The target was an integrase from Aeromonas.

Target sequence: MSKINEGFVKRNQNSWVAVYLDYRVAYSENRFGAMAEHLANRALTRLKSGTYDPDREDMMLRHSWPMRDAIVPLGISIGQLRHWMLTGTIEGKPITPPRRDTKGVDRISGCELIMAMERLTIARAK

Starting binder: MSRFDSPDFRRLLKRVRRRDPKEALEYAFDEIRRYARERLGGDAAAAAEARLERSRSSLGELDLDDISVGRAIFFIAWLWLIVVDFYPAQ

Co-folded model of the target and the binder:
Amino acid sequence: MSKINEGFVKRNQNSWVAVYLDYRVAYSENRFGAMAEHLANRALTRLKSGTYDPDREDMMLRHSWPMRDAIVPLGISIGQLRHWMLTGTIEGKPITPPRRDTKGVDRISGCELIMAMERLTIARAK
Amino acid sequence: MSRFDSPDFRRLLKRVRRRDPKEALEYAFDEIRRYARERLGGDAAAAAEARLERSRSSLGELDLDDISVGRAIFFIAWLWLIVVDFYPAQ
């Protein structure tokens, strides 16, 4: 089977690019840092399954949200959120907490939220 | 329109916007759960429904009496992502 028909992720200077058929989706390391490769792999999976939606991705990845609201997509309690911020764990599993801003107002980026959701989903499946 | 537009999600948003935001959120939970049941089979459907019920319980801890349309859409978009991204069909 051809690698082009299965798709792949490649690095192009400061970006990671998901390549599938005639689609190219890039994630800049300047914008996303170390998460750029992970986001490109997520995009490849969605391209292959036909669920990639650039408008939905833009809404979720570029915006930040109040930290308390993150309990809903994570499926946790307020107490678990506070514990996560203090200890770096949810349900006994290490999950990197989001960074706090310099004004003390807690917000979470779409990238941070997706990463936490994915890690928690994997932990819960065990 | 984007080639990757999700007509099912756009249809859901159309129906949600006809409702008060708080009622829209409850409606969206039920519709997304129903979509997960229809799209996924067996154990995957049960896992997705259980995951959505955890999120519904989490919603109960928030003050939603004056929820804005944007905040409601935030929740709906993330709940939709749970079904279509974390529990893909087949």

All structures and binding outcomes here were predicted by computer rather than measured.

The first design changed the binder with L62->Q, in a loop, and I82->L, in helix 4, and it ranked far lower than the starting binder, which remained the baseline. L62 had rested against the target's R68 and I71, and I82 against its P73 and M117. The variant could not be placed reliably on the target. A polar glutamine or a differently branched leucine may have spoiled the packing.

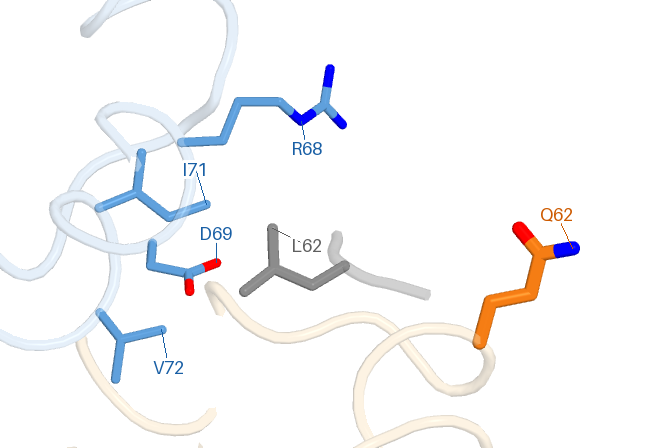
L62->Q is overlaid on the earlier pose, with the old side chain gray, the new one orange, and target R68, D69, I71 and V72 blue. Dashes in these pictures mark polar contacts in a single prediction; the text goes by what most predictions agree on, which may be fewer bonds.

R3->Y, in the opening loop, and A77->G, in helix 4, were together predicted to be harmless. Arginine had formed a salt bridge with target D22 and a hydrogen bond to target Y23, whereas tyrosine lay against target R56. Glycine gave up alanine's contact with target M59. These interactions seemed dispensable, but with nothing gained, the baseline stayed.

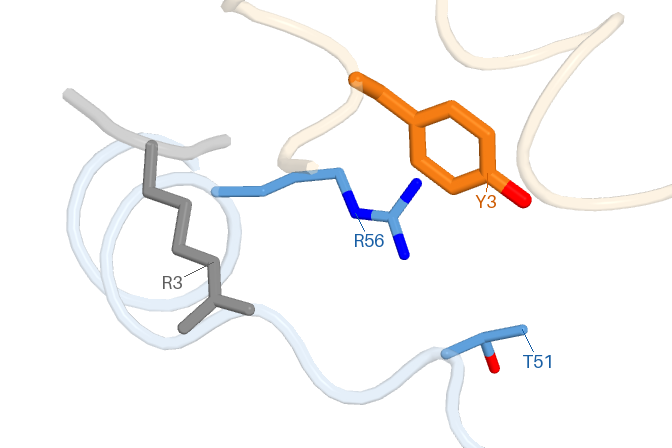
R3->Y is shown near target T51 and R56, with the old binder overlaid on the new pose.

In helix 3, R54->Q with S55->Y was expected to reduce affinity sharply. R54 had lain against target G75 and R124, while S55 had hydrogen-bonded to the backbone of target V72. No dependable complex emerged. A serine so close to the target's main chain plausibly left no room for an aromatic ring, though the two changes were not separated.

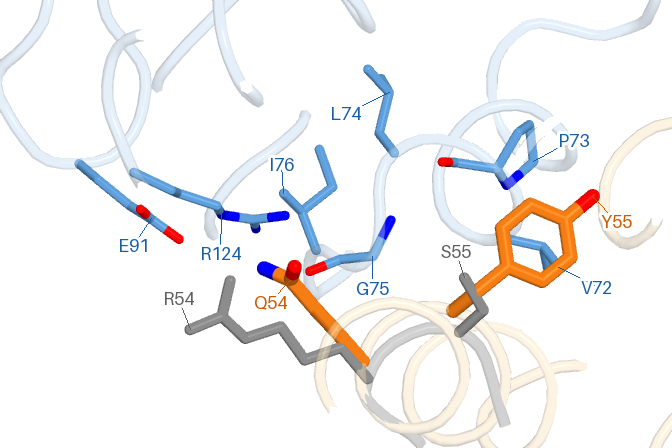
R54->Q and S55->Y are overlaid on the earlier pose beside target V72, G75 and R124.

S55->A in helix 3, paired with V84->G in helix 4, ranked lower. Without the hydroxyl, position 55 lost its hydrogen bond and only grazed target V72. V84 had merely brushed target T51 and R56, and glycine made no lasting contact. The binder also shifted on the target. Either the missing hydrogen bond or glycine's tendency to loosen a helix could have been responsible.

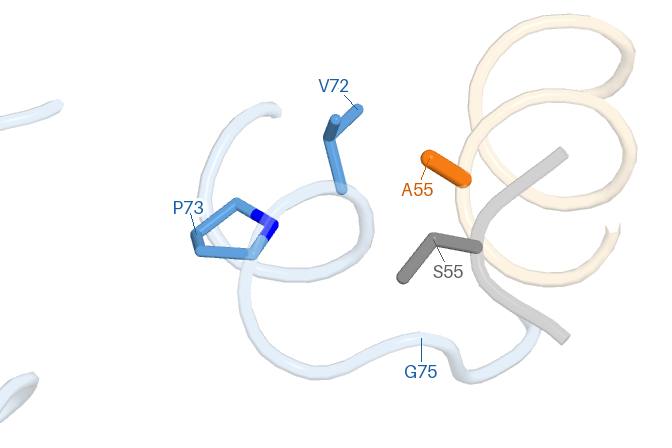
S55->A appears beside target V72, P73 and G75.

Two changes in helix 4, W78->A and V84->D, were predicted to be helpful, and both entered the baseline. Tryptophan had spread across target M60, P73, G110, L113, I114 and M117, of which alanine kept M60 and P73. The binder's F74 now reached those two as well. Aspartate turned a marginal position into one with salt bridges to target R46 and R56. An acid between two arginines offered a likely explanation, although removing the bulky ring may also have let the helix settle.

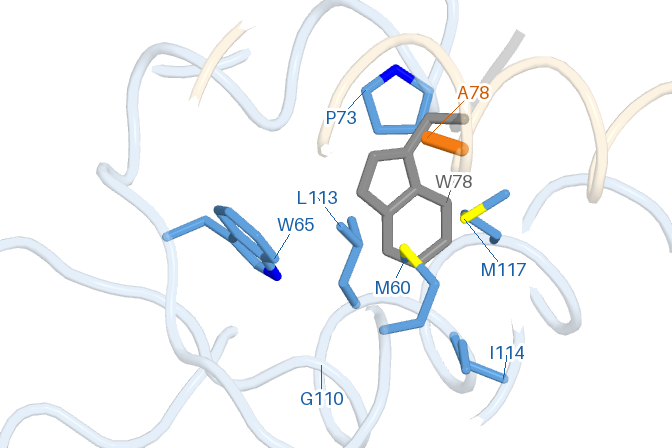
W78->A is shown among target M60, W65, P73, L113, I114 and M117.

Against this new baseline, the loop changes R3->M and L62->R ranked far lower. R3 had by now only skimmed target L21 and Y23, while L62 still sat against target R68 and I71. The variant had no trustworthy pose to inspect. Suspicion fell on position 62, where arginine would bring a positive charge next to target R68, and where glutamine had also accompanied a steep drop.

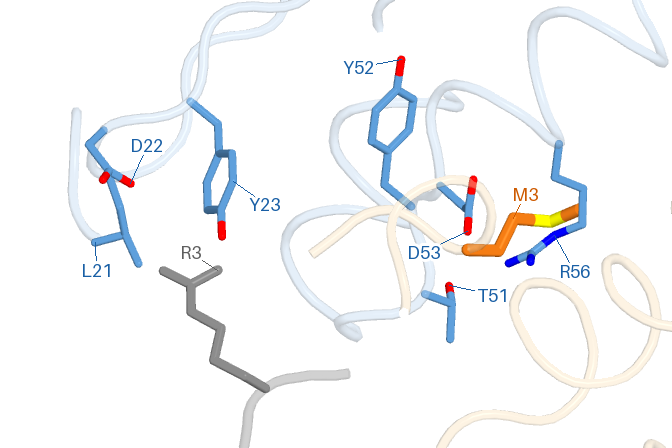
R3->M is overlaid on the earlier pose near target L21, D22 and Y23.

R54->Y in helix 3 and R71->N in helix 4 were expected to reduce affinity. Tyrosine preserved the packing against target G75 and R124 but lost the salt bridge that R54 made to target E91 in this baseline. Asparagine, short and neutral, scarcely reached target D69, the salt-bridge partner of R71. The binder's R10 also parted from target D55, so lost charge pairing was a reasonable reading.

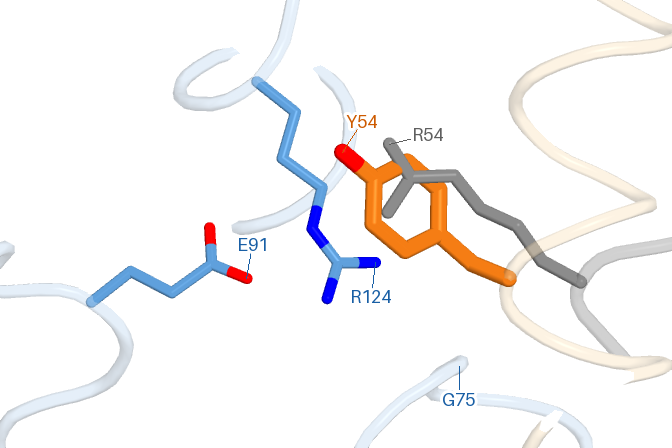
R54->Y appears with target G75, E91 and R124.

The design with S58->A in helix 3 and F74->I in helix 4 ranked about level with the baseline and was not kept. Alanine still nestled against target I71 and V72, without serine's hydrogen bonds to the backbone of target I71 and I76. Isoleucine stayed on target W65 but exchanged M60, D69, P73 and L113 for M59 and H63. Neither the hydroxyl nor the ring appeared essential.

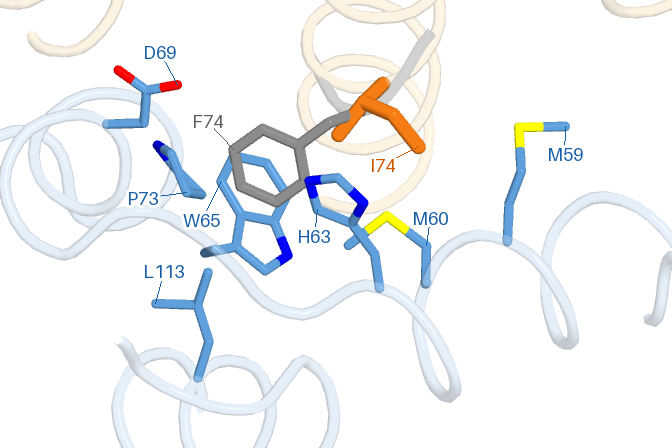
F74->I is shown among target M59, M60, H63, W65 and D69.

R3->I in the opening loop and R51->I in helix 3 were predicted to be very harmful. Position 3 traded faint contacts for packing against target R56 and a main-chain hydrogen bond to target D53. R51 had donated hydrogen bonds to the backbone of target P73 and L74, which an isoleucine side chain cannot do, and I51 leaned on target T121 instead. Those bonds probably mattered more than relieving the repulsion from target R124, although the binder's F9, R10 and I73 lost contacts too.

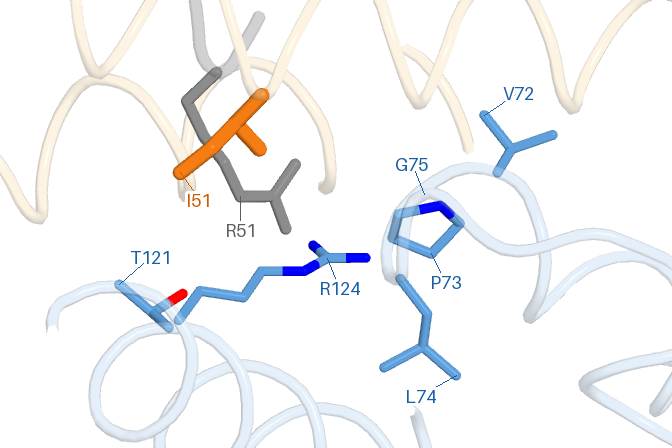
R51->I appears near target P73, L74, T121 and R124.

Putting two serines into helix 4, A77->S and L81->S, left the ranking about the same and the baseline in place. S77 kept alanine's contact with target M60 and added R56. L81 had packed against both and made a backbone hydrogen bond with target R46, whereas S81 hardly reached them. The added contact at 77 may have offset the loss one turn along.

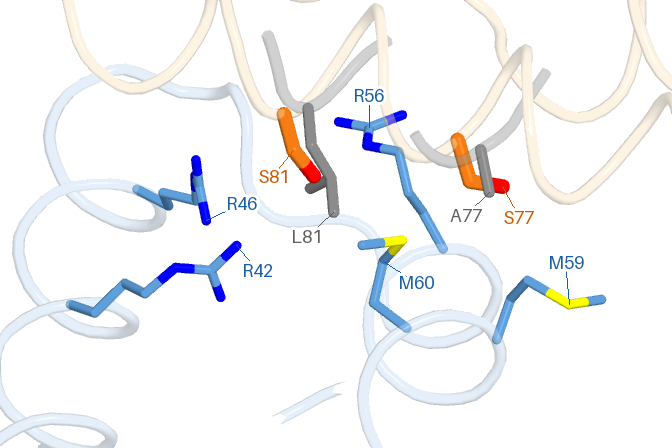
L81->S and A77->S are shown with target R46, R56 and M60.

F9->L in helix 1 and Y87->F in helix 4 were predicted to be harmless, and neither was carried forward. Leucine largely withdrew from target R56, where the phenylalanine had rested. Position 87 met target T51 with or without its hydroxyl, suggesting that the ring sufficed there.

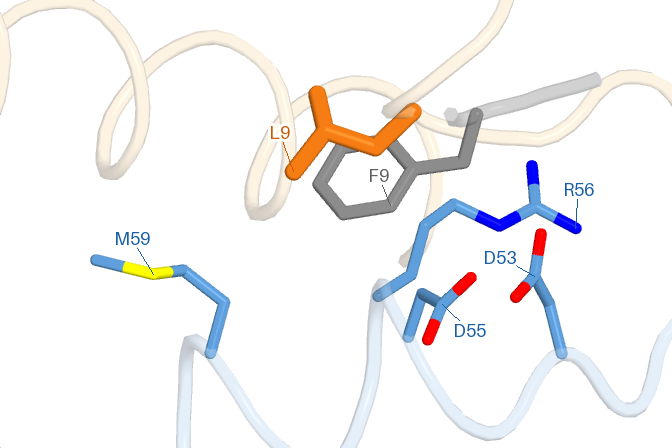
F9->L appears beside target D53, D55, R56 and M59.

When F9->L was paired with R71->H in helix 4, the design ranked far lower. L9 again only brushed target R56. Histidine lay against target P66 and lost the salt bridge to D69, while the bridge from binder R10 to target D55 also went. Since F9->L had just been tolerated, R71->H was the likelier cause: histidine is shorter than arginine and mostly uncharged at neutral pH.

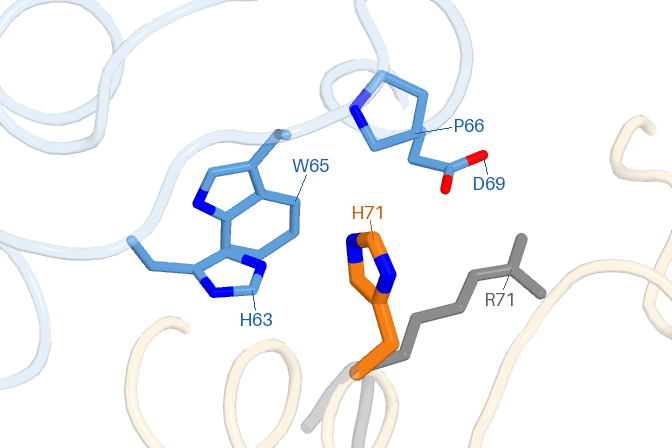
R71->H is shown with target H63, W65, P66 and D69.

D84->E and A89->V, toward the end of helix 4, were expected to leave affinity about unchanged, and the baseline held. Glutamate kept the salt bridges to target R46 and R56 and the contact with T51, so charge seemed to count for more than length. Valine firmed up a glancing contact with target K48, to no evident benefit.

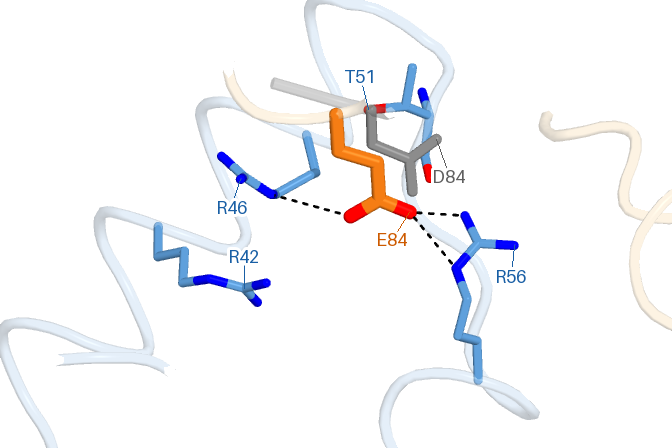
D84->E appears among target R42, R46, T51 and R56.

Also in helix 4, F74->A with P88->V ranked higher and became the baseline. Phenylalanine had touched target M60, W65, D69, P73 and L113, while alanine touched just H63 and W65. However, the binder's F75 and A78 now joined it on target W65. Proline had barely reached target S49, whereas valine packed against T45 and R46. The smaller residue at 74 may have let its neighbors close in, and replacing proline may have steadied the helix end, but neither change was tested alone.

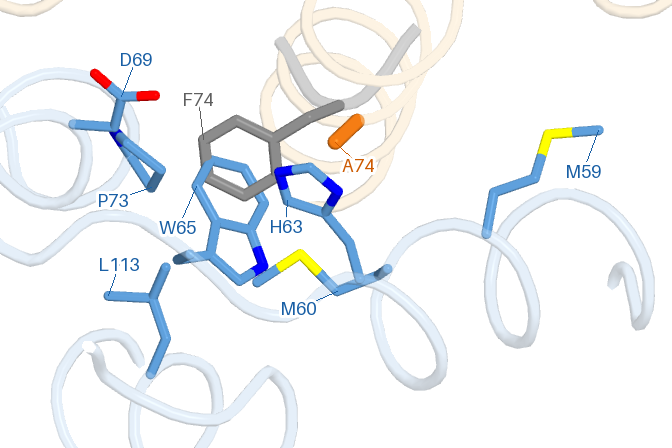
F74->A is shown among target M60, H63, W65, D69 and P73.

I73->K and W80->S, both in helix 4, were predicted to be harmless but were not adopted. Lysine maintained isoleucine's contact with target M59, presumably through its hydrocarbon stem. Serine replaced tryptophan's packing against target R56 with a hydrogen bond. The binder's R54 also lost its bridge to target E91, suggesting that this pairing was optional.

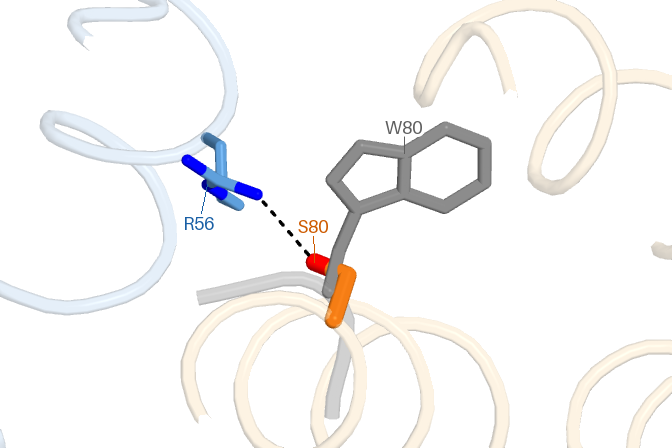
W80->S appears next to target R56.

E61->T in helix 3 together with R71->H in helix 4 was expected to reduce affinity greatly. E61 had lain along target S77 and I78 and hydrogen-bonded to the latter's backbone, and R71 had paired with target D69. No reliable arrangement was found for the variant. Histidine at 71 had already accompanied a large fall, so the cost of the shorter threonine remained unknown.

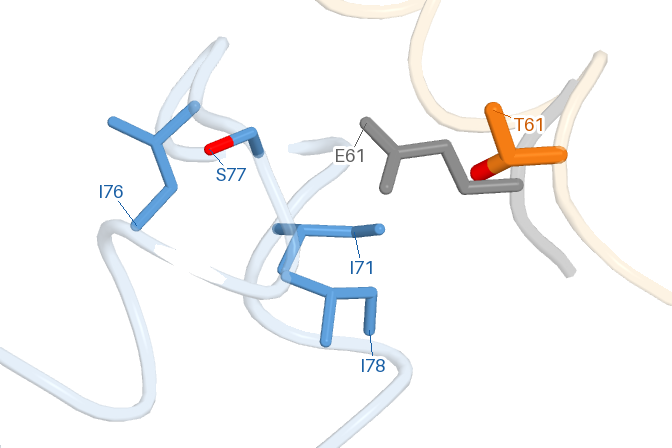
E61->T is overlaid on the earlier pose beside target I71, I76, S77 and I78.

Combining S58->A in helix 3 with W80->S in helix 4 gave about the same ranking, leaving the baseline as it was. Alanine again gave up the backbone hydrogen bonds while staying against target I71 and V72, and S80 again hydrogen-bonded to target R56. Each change had now been tolerated with two different partners.

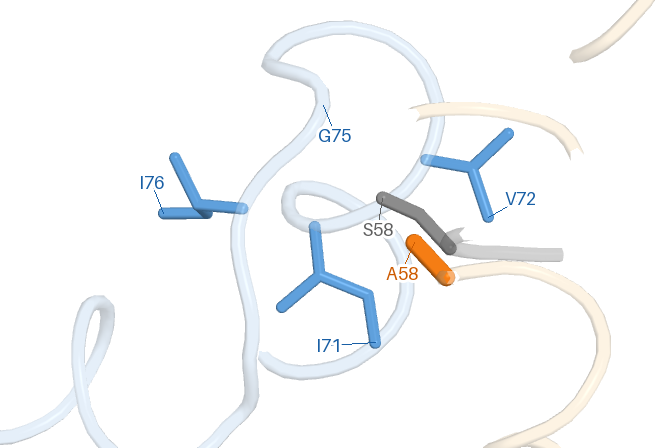
S58->A is shown with target I71, V72, G75 and I76.

F75->N and D84->K, in helix 4, were predicted to be harmful. Phenylalanine had covered target W65, D69 and V72, and asparagine retained only W65. Lysine found a salt bridge to target D53 but put a positive charge beside target R56, formerly the aspartate's partner. Reduced nonpolar packing and charge repulsion could both have contributed.

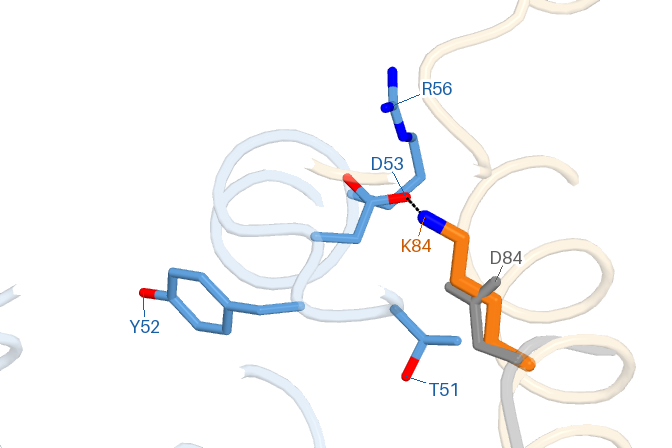
D84->K appears near target T51, Y52, D53 and R56.

The best design overall carried W78->A, V84->D, F74->A and P88->V. It ranked far higher than the starting binder, and its interface was predicted with confidence.

Final binder: MSRFDSPDFRRLLKRVRRRDPKEALEYAFDEIRRYARERLGGDAAAAAEARLERSRSSLGELDLDDISVGRAIAFIAALWLIVDDFYVAQ

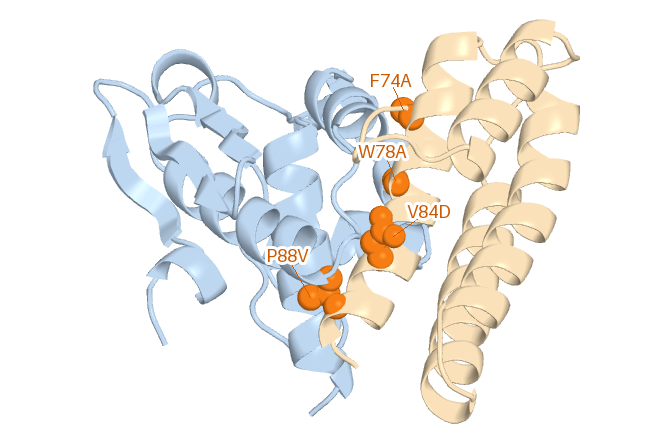
The final complex is shown with the target pale blue, the binder pale orange, and side chains that differ from the start as orange spheres.

Taken together, the predictions favored a binder that gripped this target with helices 3 and 4 and matched its charges. On helix 4, that meant arginine at 71 facing target D69 and an acid at 84, either aspartate or glutamate, near target R46 and R56. The preferred packing combined alanines at 74 and 78 with phenylalanine at 75 around target W65, isoleucine at 82 against target P73, and valine at 88 against target T45 and R46. Larger side chains with wider contact were not necessarily better.

Along helix 3 and the following loop, the predictions favored keeping the binder's R51, S55 and, less certainly, E61 for hydrogen bonds to the target's backbone, with a nonpolar L62 against target R68 and I71. Binder positions 58, 77 and 80 were more forgiving.

Because the changes came in pairs, the warnings remained inferences. The predictions argued against a short, neutral residue at binder position 71, a positive one at 84, a polar one at 62 or 75, a nonpolar one at 51, and either bulk or loss of the hydroxyl at 55.